The target is Pcc1, a small archaeal protein annotated as a transcription factor, and the binder is a nanobody of 126 residues.

Target sequence: MRNNMNKTILLTINIPFKDKKEMHNAFLALQPELNFKGRAKISLKENNESSSLTIYIEAKDLASLHAAVGSQLRALKVITGVQNFSED

Starting nanobody: QVQLQESGGGLVMTGGSLRLSCAVSGRTFSISFVAWFRQAPGKEREFVSGMRLLTGTTYSADSVKDRFTISRDKTKNTVYLQMNSLKPEDTAVYYCAAAIFVPADLVGVPSKYDYWGQGTQVTVSS

Predicted complex (target, then binder):
């Protein structure tokens, strides 16, 4: 297979949830934050069998990766607080 | 949901050219990779060419790399396959497919694609 490759940075984050309902709620809550103009793209995939969410972040540089990761972590902090995901 | 609609297929003589179009609609922000596959009668579906939507990085099967070019029009959410120097062995149904995410080494694996079009027939005559 031949390709025309530009290097990008890939980060994969897998987040388990207690059940499919909590996972799907997180999936929906994260949807609006995807793929605006810029040097990074965020993609989400639900894994129904494991009740986990995979976040793929493709970035053209480290600064864009840092910004995209930060946005996802802030959103997840809100989501997990609502779902009582933490032991608090 | 993402919807994919192919167009541009038809009958062409050996050595001719066709341009296929794949119109992408729906939740287009959810996909990161678009590809063309083809399936000839009695054969398995095979990867033709694909593109990463963020960077424009392209991948092509060795059999078509010097003859087929994948491109996109961001303003129309449309991906194209320019097919030049067509041969009878290029005769197949061509499918547009989209993936939420696919790693570089698996771009040729149909099961990694989440959405598929209905296909458009390309027939190359002698």
């Amino acid at each position: 297979m031949r390709n025309n490759m530009n290097k990008t940075i890939l980060l994969t984050i897998n987040i388990p949830f207690k059940d499919k309902k909590e996972m799907h709620n997180a999936f929906l809550a994260l949807q609006p934050e995807l793929n605006f103009k810029g040097r990074a793209k965020i993609s989400l995939k639900e894994n129904n069998e494991s009740s986990s969410l995979t976040i793929y972040i493709e970035a053209k540089d480290l600064a864009s990766l840092h910004a995209a990761v930060g946005s996802q972590l802030r959103a997840l902090k809100v989501i997990t607080g609502v779902q009582n995901f933490s032991e608090d | 949901q993402v919807q994919l609609q192919e167009s541009g297929g038809g009958l062409v003589m050996t050595g001719g050219s066709l341009r296929l179009s794949c119109a992408v609609s729906g939740r287009t922000f959810s996909i990161s990779f678009v590809a063309w596959f083809r399936q000839a009668p009695g054969k398995e579906r095979e990867f033709v060419s694909g593109m990463r939507l963020l960077t424009g990085t392209t991948y092509s099967a060795d059999s078509v790399k010097d003859r087929f070019t994948i491109s996109r029009d961001k303003t129309k959410n449309t991906v194209y396959l320019q097919m030049n120097s067509l041969k009878p062995e290029d005769t197949a149904v061509y499918y547009c497919a989209a993936a939420i995410f696919v790693p570089a080494d698996l771009v040729g694996v149909p099961s990694k694609y989440d959405y598929w079009g209905q296909g458009t027939q390309v027939t190359v005559s002698s």

The site covers neighbouring strands of Pcc1 (including Leu10, Lys41, Ser43, Lys45, Tyr56 and Glu58), nearby loops (Thr8, Arg39, Lys60) and part of a helix (Gln31, Leu34). All structures and binding effects here are predicted by computation, and none is measured.

Each step swaps nanobody residues in the best design so far, called the parent. Numbering is sequential along each chain and follows no antibody scheme.

## Step 1: Leu54Phe

Q: Leu54, in CDR2, rests against the target's Ala40, Lys41, Glu58 and Lys60. What does Leu54Phe do?

A: Predicted affinity is about the same, and the parent stays. The ring also reaches the target's Arg39 and the pose shifts. The binder's Thr55 gains a hydrogen bond to target Thr8, but its Arg52 loses a salt bridge to target Glu58, so gains and losses may cancel.

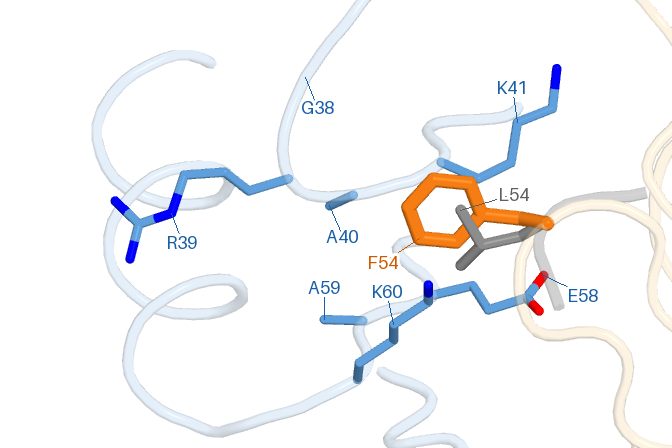
Leu54Phe near target Arg39, Lys41, Glu58 and Lys60, with the old side chain gray, the new one orange and target residues blue. Here and below, any dashes link polar atoms that lie close in one sampled model; the description keeps to bonds found in a majority of the models.

## Step 2: Arg52Glu and Phe101Trp

Q: Arg52 pairs with the target's Glu58, while Phe101, in CDR3, lies against its Leu10, Tyr56 and Glu58. How do Arg52Glu and Phe101Trp fare?

A: The modelled interaction gets much weaker, with no reliable pose. Glu52 would face a like charge and tryptophan may be too bulky, but either swap could be responsible.

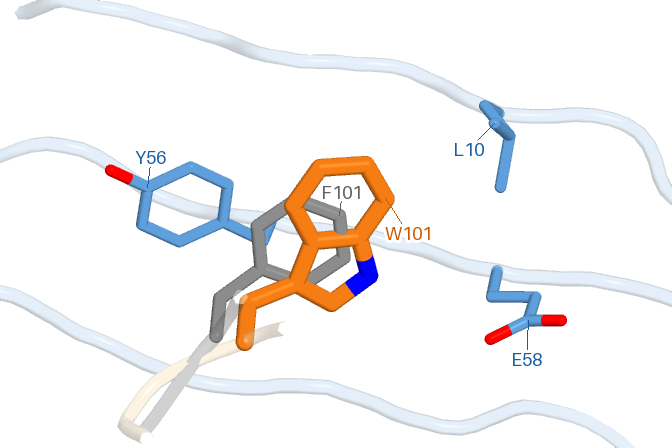
Phe101Trp with target Leu10, Tyr56 and Glu58.

## Step 3: Phe29Tyr and Phe101Tyr

Q: Phe29, in CDR1, contacts the target's Leu34 and makes a backbone hydrogen bond to its Lys41. Phe101 sits by target Leu10 and Tyr56. What about Phe29Tyr with Phe101Tyr?

A: Predicted affinity is lower, and the nanobody cannot be placed confidently. Each ring gains a hydroxyl, which may be costly to bury beside a leucine at either position.

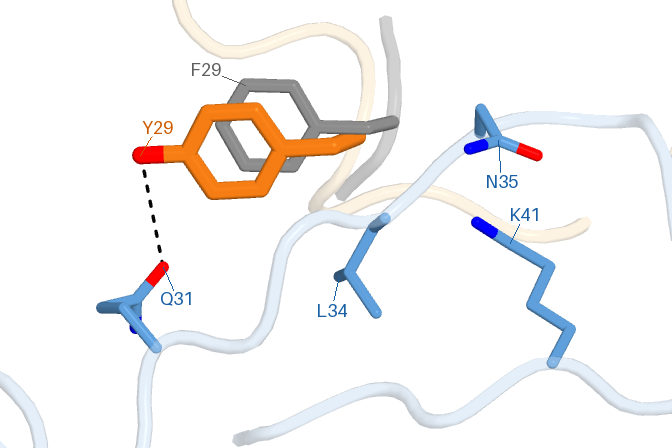
Phe29Tyr with target Gln31, Leu34, Asn35 and Lys41.

## Step 4: Ser30Thr

Q: Ser30, in CDR1, has no lasting contact with Pcc1. Does Ser30Thr matter?

A: The swap is predicted to be beneficial, and this design becomes the parent. Thr30 only grazes the target's Gln31, Leu34 and Lys41, which explains little. Its branched side chain may steady the loop between Phe29 and Ile31, both of which bond to target Lys41 through the backbone.

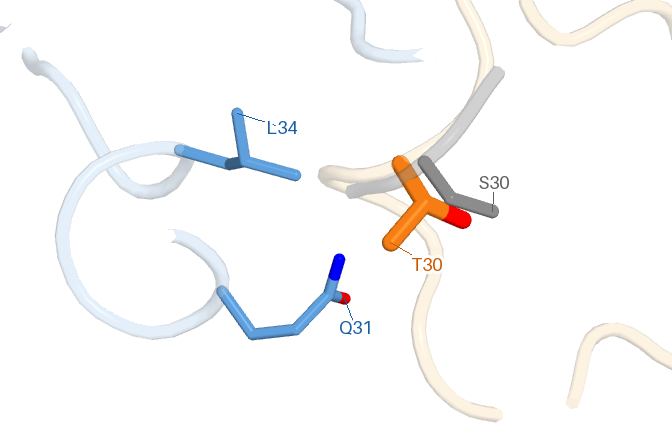
Ser30Thr beside target Gln31 and Leu34.

## Step 5: Leu54Phe with Thr30 present

Q: Leu54 still lies against the target's Ala40, Lys41, Glu58 and Lys60. What does Leu54Phe do in this parent?

A: The modelled interaction gets weaker, so Leu54 stays. The ring again reaches target Arg39, and the binder's Thr55 and Thr57 form hydrogen bonds to target Thr8. However, Ile31 loses its backbone bond to target Lys41, and Phe101 leaves target Glu58. Accommodating the ring seems to disturb the other loops.

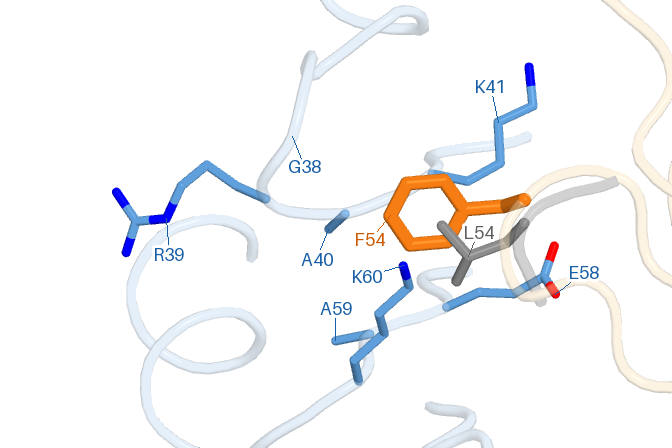
Leu54Phe among target Arg39, Ala40, Lys41, Glu58 and Lys60.

## Step 6: Thr55Val

Q: Thr55 brushes the target's Asn6, Thr8 and Lys60. What follows from Thr55Val?

A: Predicted affinity is far lower, and no dependable pose emerges. Valine has nearly the same shape with a methyl in place of the hydroxyl, which suggests that this polar neighbourhood needs a hydrogen-bonding partner.

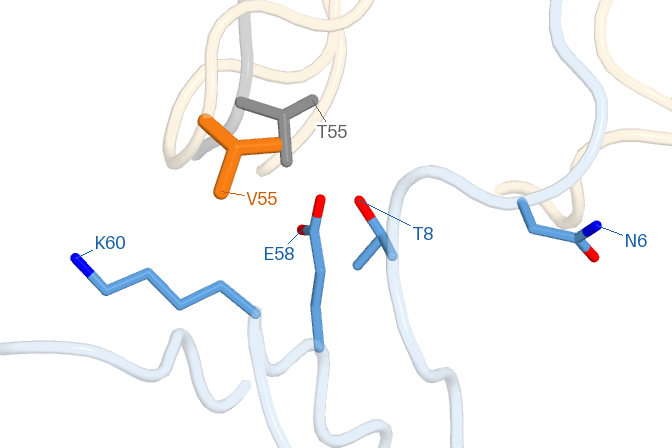
Thr55Val with target Asn6, Thr8, Glu58 and Lys60.

## Step 7: Thr58Gln and Asp114Trp

Q: Thr58 has no regular target contact, and Asp114, in CDR3, lightly touches the target's Lys45. How do Thr58Gln and Asp114Trp fare?

A: The pair is predicted to be strongly deleterious, leaving the pose uncertain. Replacing an acid near a lysine with a large ring is a plausible cause, though Gln58 may contribute.

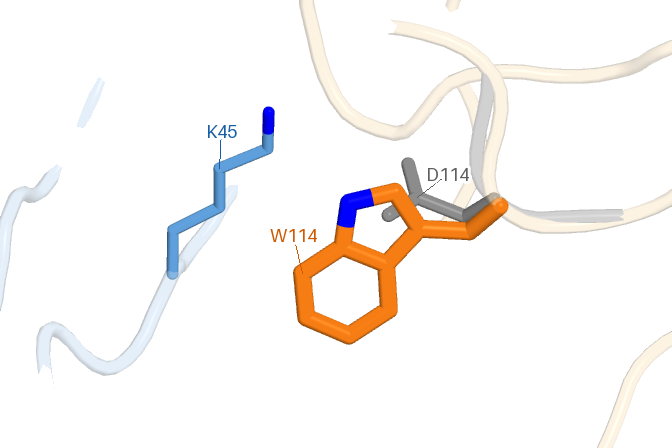
Asp114Trp near target Lys45, with the variant laid onto the parent's pose.

## Step 8: Thr57Val and Tyr59His

Q: Thr57 just reaches the target's Asn6, and Tyr59 makes no consistent contact in this parent. What do Thr57Val and Tyr59His change?

A: Together they are predicted to be neutral, and the parent is kept. Neither new residue holds a contact, so this end of CDR2 probably contributes little.

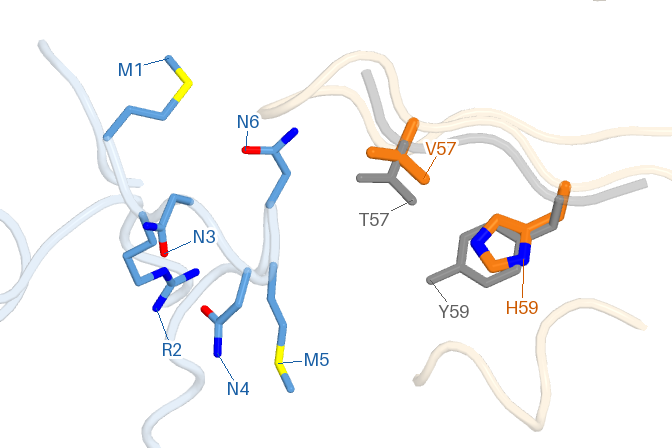
Thr57Val and Tyr59His near target Met1 through Asn6.

## Step 9: Leu54Phe and Thr55Asp

Q: Leu54 contacts the target's Ala40, Lys41, Glu58 and Lys60, while Thr55 skims its Asn6, Thr8 and Lys60. What happens with Leu54Phe plus Thr55Asp?

A: The modelled interaction gets stronger, and both swaps enter the parent. Phe54 keeps the leucine's partners and adds target Thr8, Arg39 and Ala59, while Asp55 hydrogen bonds to target Thr8. The binder gives up Ser32's packing on target Lys41 and Arg52's salt bridge to target Glu58.

Phe54 alone lowers predicted affinity in the same parent (step 5), so Asp55 makes the difference, although it is never tested beside Leu54. Thr55 also bonds to target Thr8 in step 5, so that bond is an incomplete explanation. Aspartate may seat the ring better, or its charge may suit nearby target Lys60.

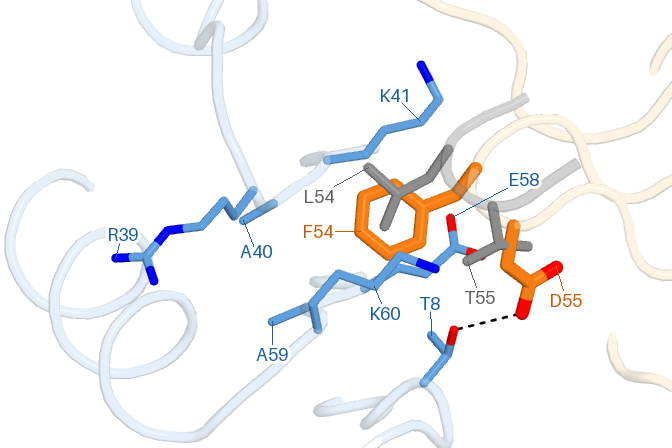
Leu54Phe and Thr55Asp with target Thr8, Arg39, Lys41, Glu58, Ala59 and Lys60.

## Step 10: Arg27Ser and Phe54Glu

Q: Arg27, in CDR1, hydrogen bonds to the target's Gln31, and Phe54 covers the patch around its Ala40 and Ala59. What about Arg27Ser with Phe54Glu?

A: Predicted affinity falls sharply, with no trustworthy pose. Serine is probably too short to reach target Gln31, and glutamate replaces a broad ring with a charge near target Glu58. The two effects cannot be separated.

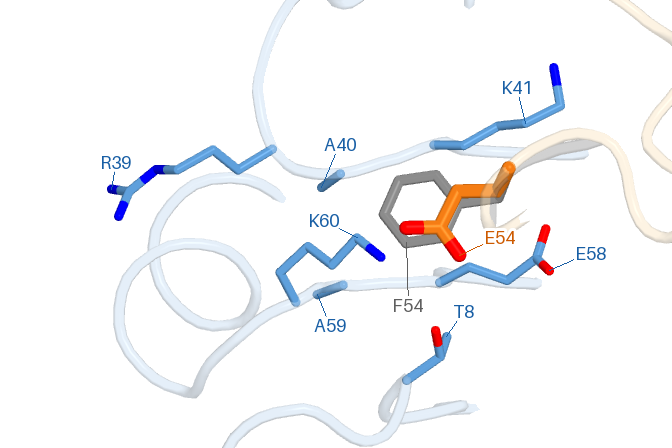
Phe54Glu, overlaid on the parent's pose, near target Arg39, Lys41, Glu58 and Lys60.

## Step 11: Val109Arg

Q: Val109, in CDR3, makes no sustained contact with Pcc1. What does Val109Arg do?

A: The modelled interaction is essentially unchanged, and the swap is not kept. Arg109 finds no partner either, as expected for a position away from the interface.

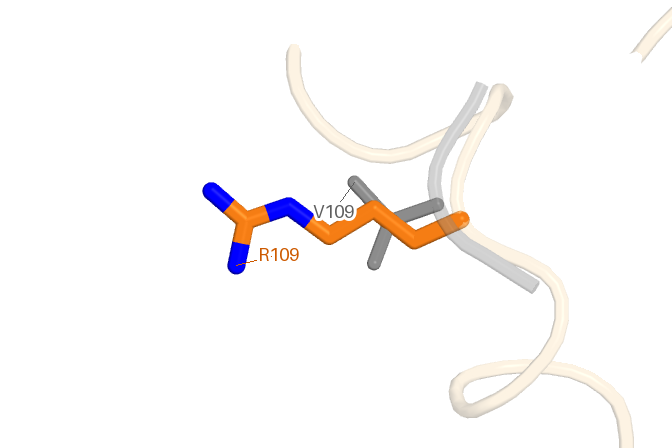
Val109Arg, with no target residue close enough to be drawn.

## Step 12: Arg27Trp and Arg52Lys

Q: Arg27 bonds to the target's Gln31, while Arg52 now only grazes its Glu58. How do Arg27Trp and Arg52Lys fare?

A: The modelled interaction gets far weaker, and the pose becomes unreliable. Lysine keeps the charge at a marginal contact, so losing Arg27 looks the likelier cause, though neither swap is isolated.

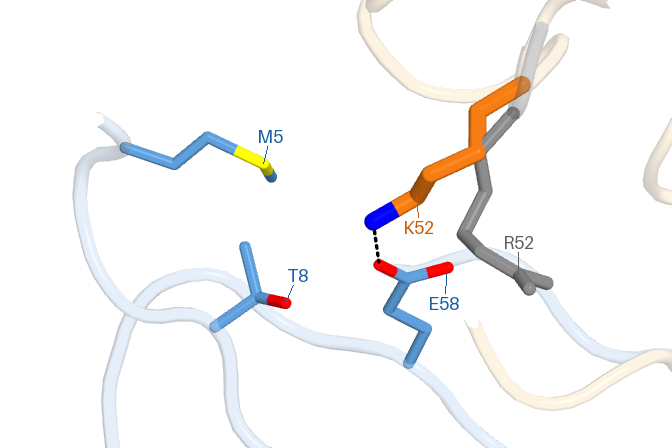
Arg52Lys with target Met5, Thr8 and Glu58.

## Step 13: Asp114Ser

Q: In this parent, Asp114 forms a salt bridge with the target's Lys45. What is the effect of Asp114Ser?

A: This single swap is predicted to be highly deleterious, and no convincing pose remains. Serine is small and polar but uncharged. Together with step 7, this suggests that the negative charge matters, although Asp114 may also help shape CDR3.

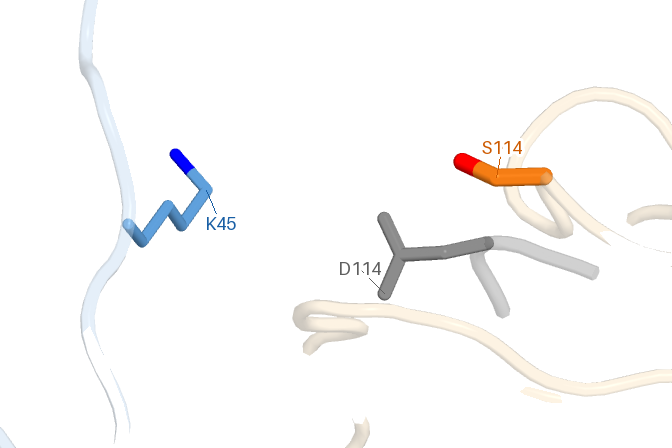
Asp114Ser opposite target Lys45.

## Step 14: Ser32Tyr and Phe54Tyr

Q: Ser32 lightly touches the target's Lys41, Ser43 and Glu58, and Phe54 lies across the adjoining patch. What do Ser32Tyr and Phe54Tyr do?

A: Predicted affinity is much lower, without a settled pose. Tyr32 may crowd the target's strands, or the hydroxyl of Tyr54 may not fit.

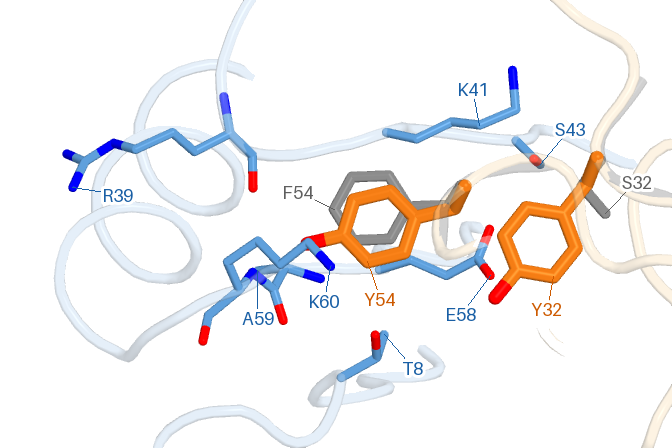
Ser32Tyr and Phe54Tyr, laid onto the parent's pose, with target Lys41, Ser43, Glu58 and Lys60.

## Step 15: Ser32Asp and Phe54Ile

Q: Ser32 and Phe54 both sit by the target's Lys41 and Glu58. What about Ser32Asp with Phe54Ile?

A: The modelled interaction again weakens greatly, and the placement is uncertain. Asp32 could be repelled by target Glu58, and branched isoleucine may cover the patch less well than a flat ring. Either could account for the result.

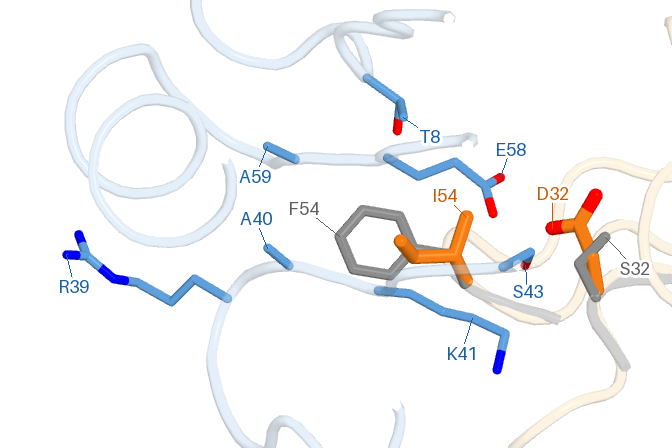
Ser32Asp and Phe54Ile, overlaid on the parent's pose, with target Ala40, Lys41, Ser43 and Glu58.

## Step 16: Arg27Tyr and Asp55His

Q: Arg27 hydrogen bonds to the target's Gln31, and Asp55 to its Thr8. What follows from Arg27Tyr and Asp55His?

A: The pair is predicted to be strongly deleterious. Both hydrogen bonds vanish and the pose shifts. Tyr27 has no stable contact, while His55 settles against target Thr8, Ala59 and Lys60, which Phe54 no longer touches. Histidine appears to displace its neighbour, but the loss of Arg27 may matter as much.

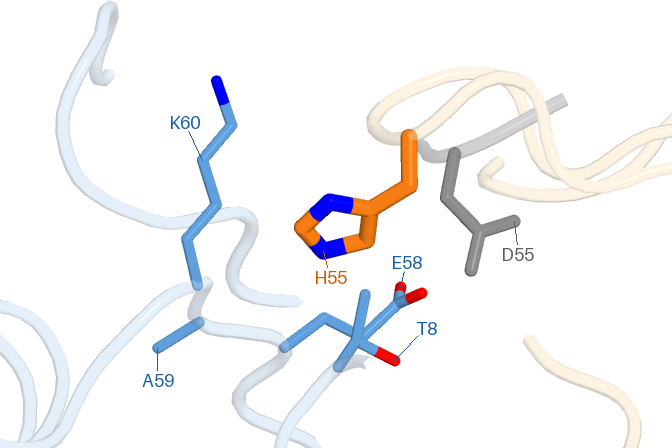
Asp55His with target Thr8, Glu58, Ala59 and Lys60.

## The final design

The best design comes from step 9 and carries Ser30Thr, Leu54Phe and Thr55Asp. Its predicted affinity is far higher than that of the starting nanobody, and its modelled interface is moderately confident.

Final nanobody: QVQLQESGGGLVMTGGSLRLSCAVSGRTFTISFVAWFRQAPGKEREFVSGMRLFDGTTYSADSVKDRFTISRDKTKNTVYLQMNSLKPEDTAVYYCAAAIFVPADLVGVPSKYDYWGQGTQVTVSS

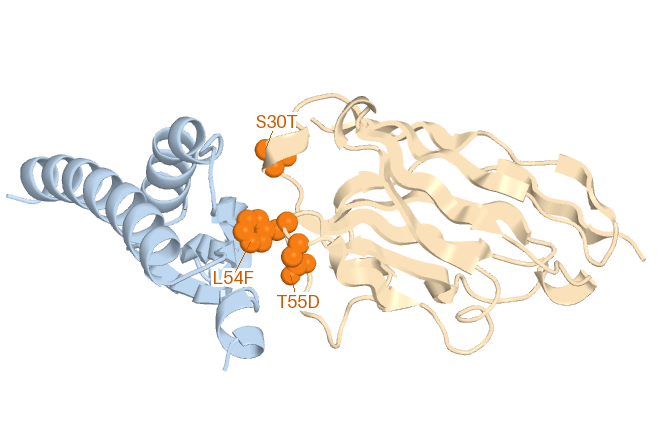
The final complex, with Pcc1 pale blue, the nanobody pale orange and the side chains changed by Ser30Thr, Leu54Phe and Thr55Asp as orange spheres.

## What Pcc1 wants from a binder

The predictions favor a nanobody that meets the target's strand with backbone hydrogen bonds, from Phe29 and Ile31 to target Lys41 and from Ile100 to target Ser43, with threonine at position 30. Around these they favor phenylalanines: Phe29 on target Leu34, Phe101 on target Leu10 and Tyr56, and Phe54 across the patch by target Ala40 and Ala59, provided Asp55 accompanies it.

Polar side chains complete the modelled interface, with Arg27 facing target Gln31, Asp55 facing target Thr8 and Asp114 facing target Lys45. The clearest things to avoid are a nonpolar residue at 55 and loss of the acid at 114. Replacing Arg27, Ser32, Arg52 or any of these phenylalanines is also disfavored, though that evidence comes only from paired swaps. Positions 57, 59 and 109 tolerate the changes tried, with no predicted gain.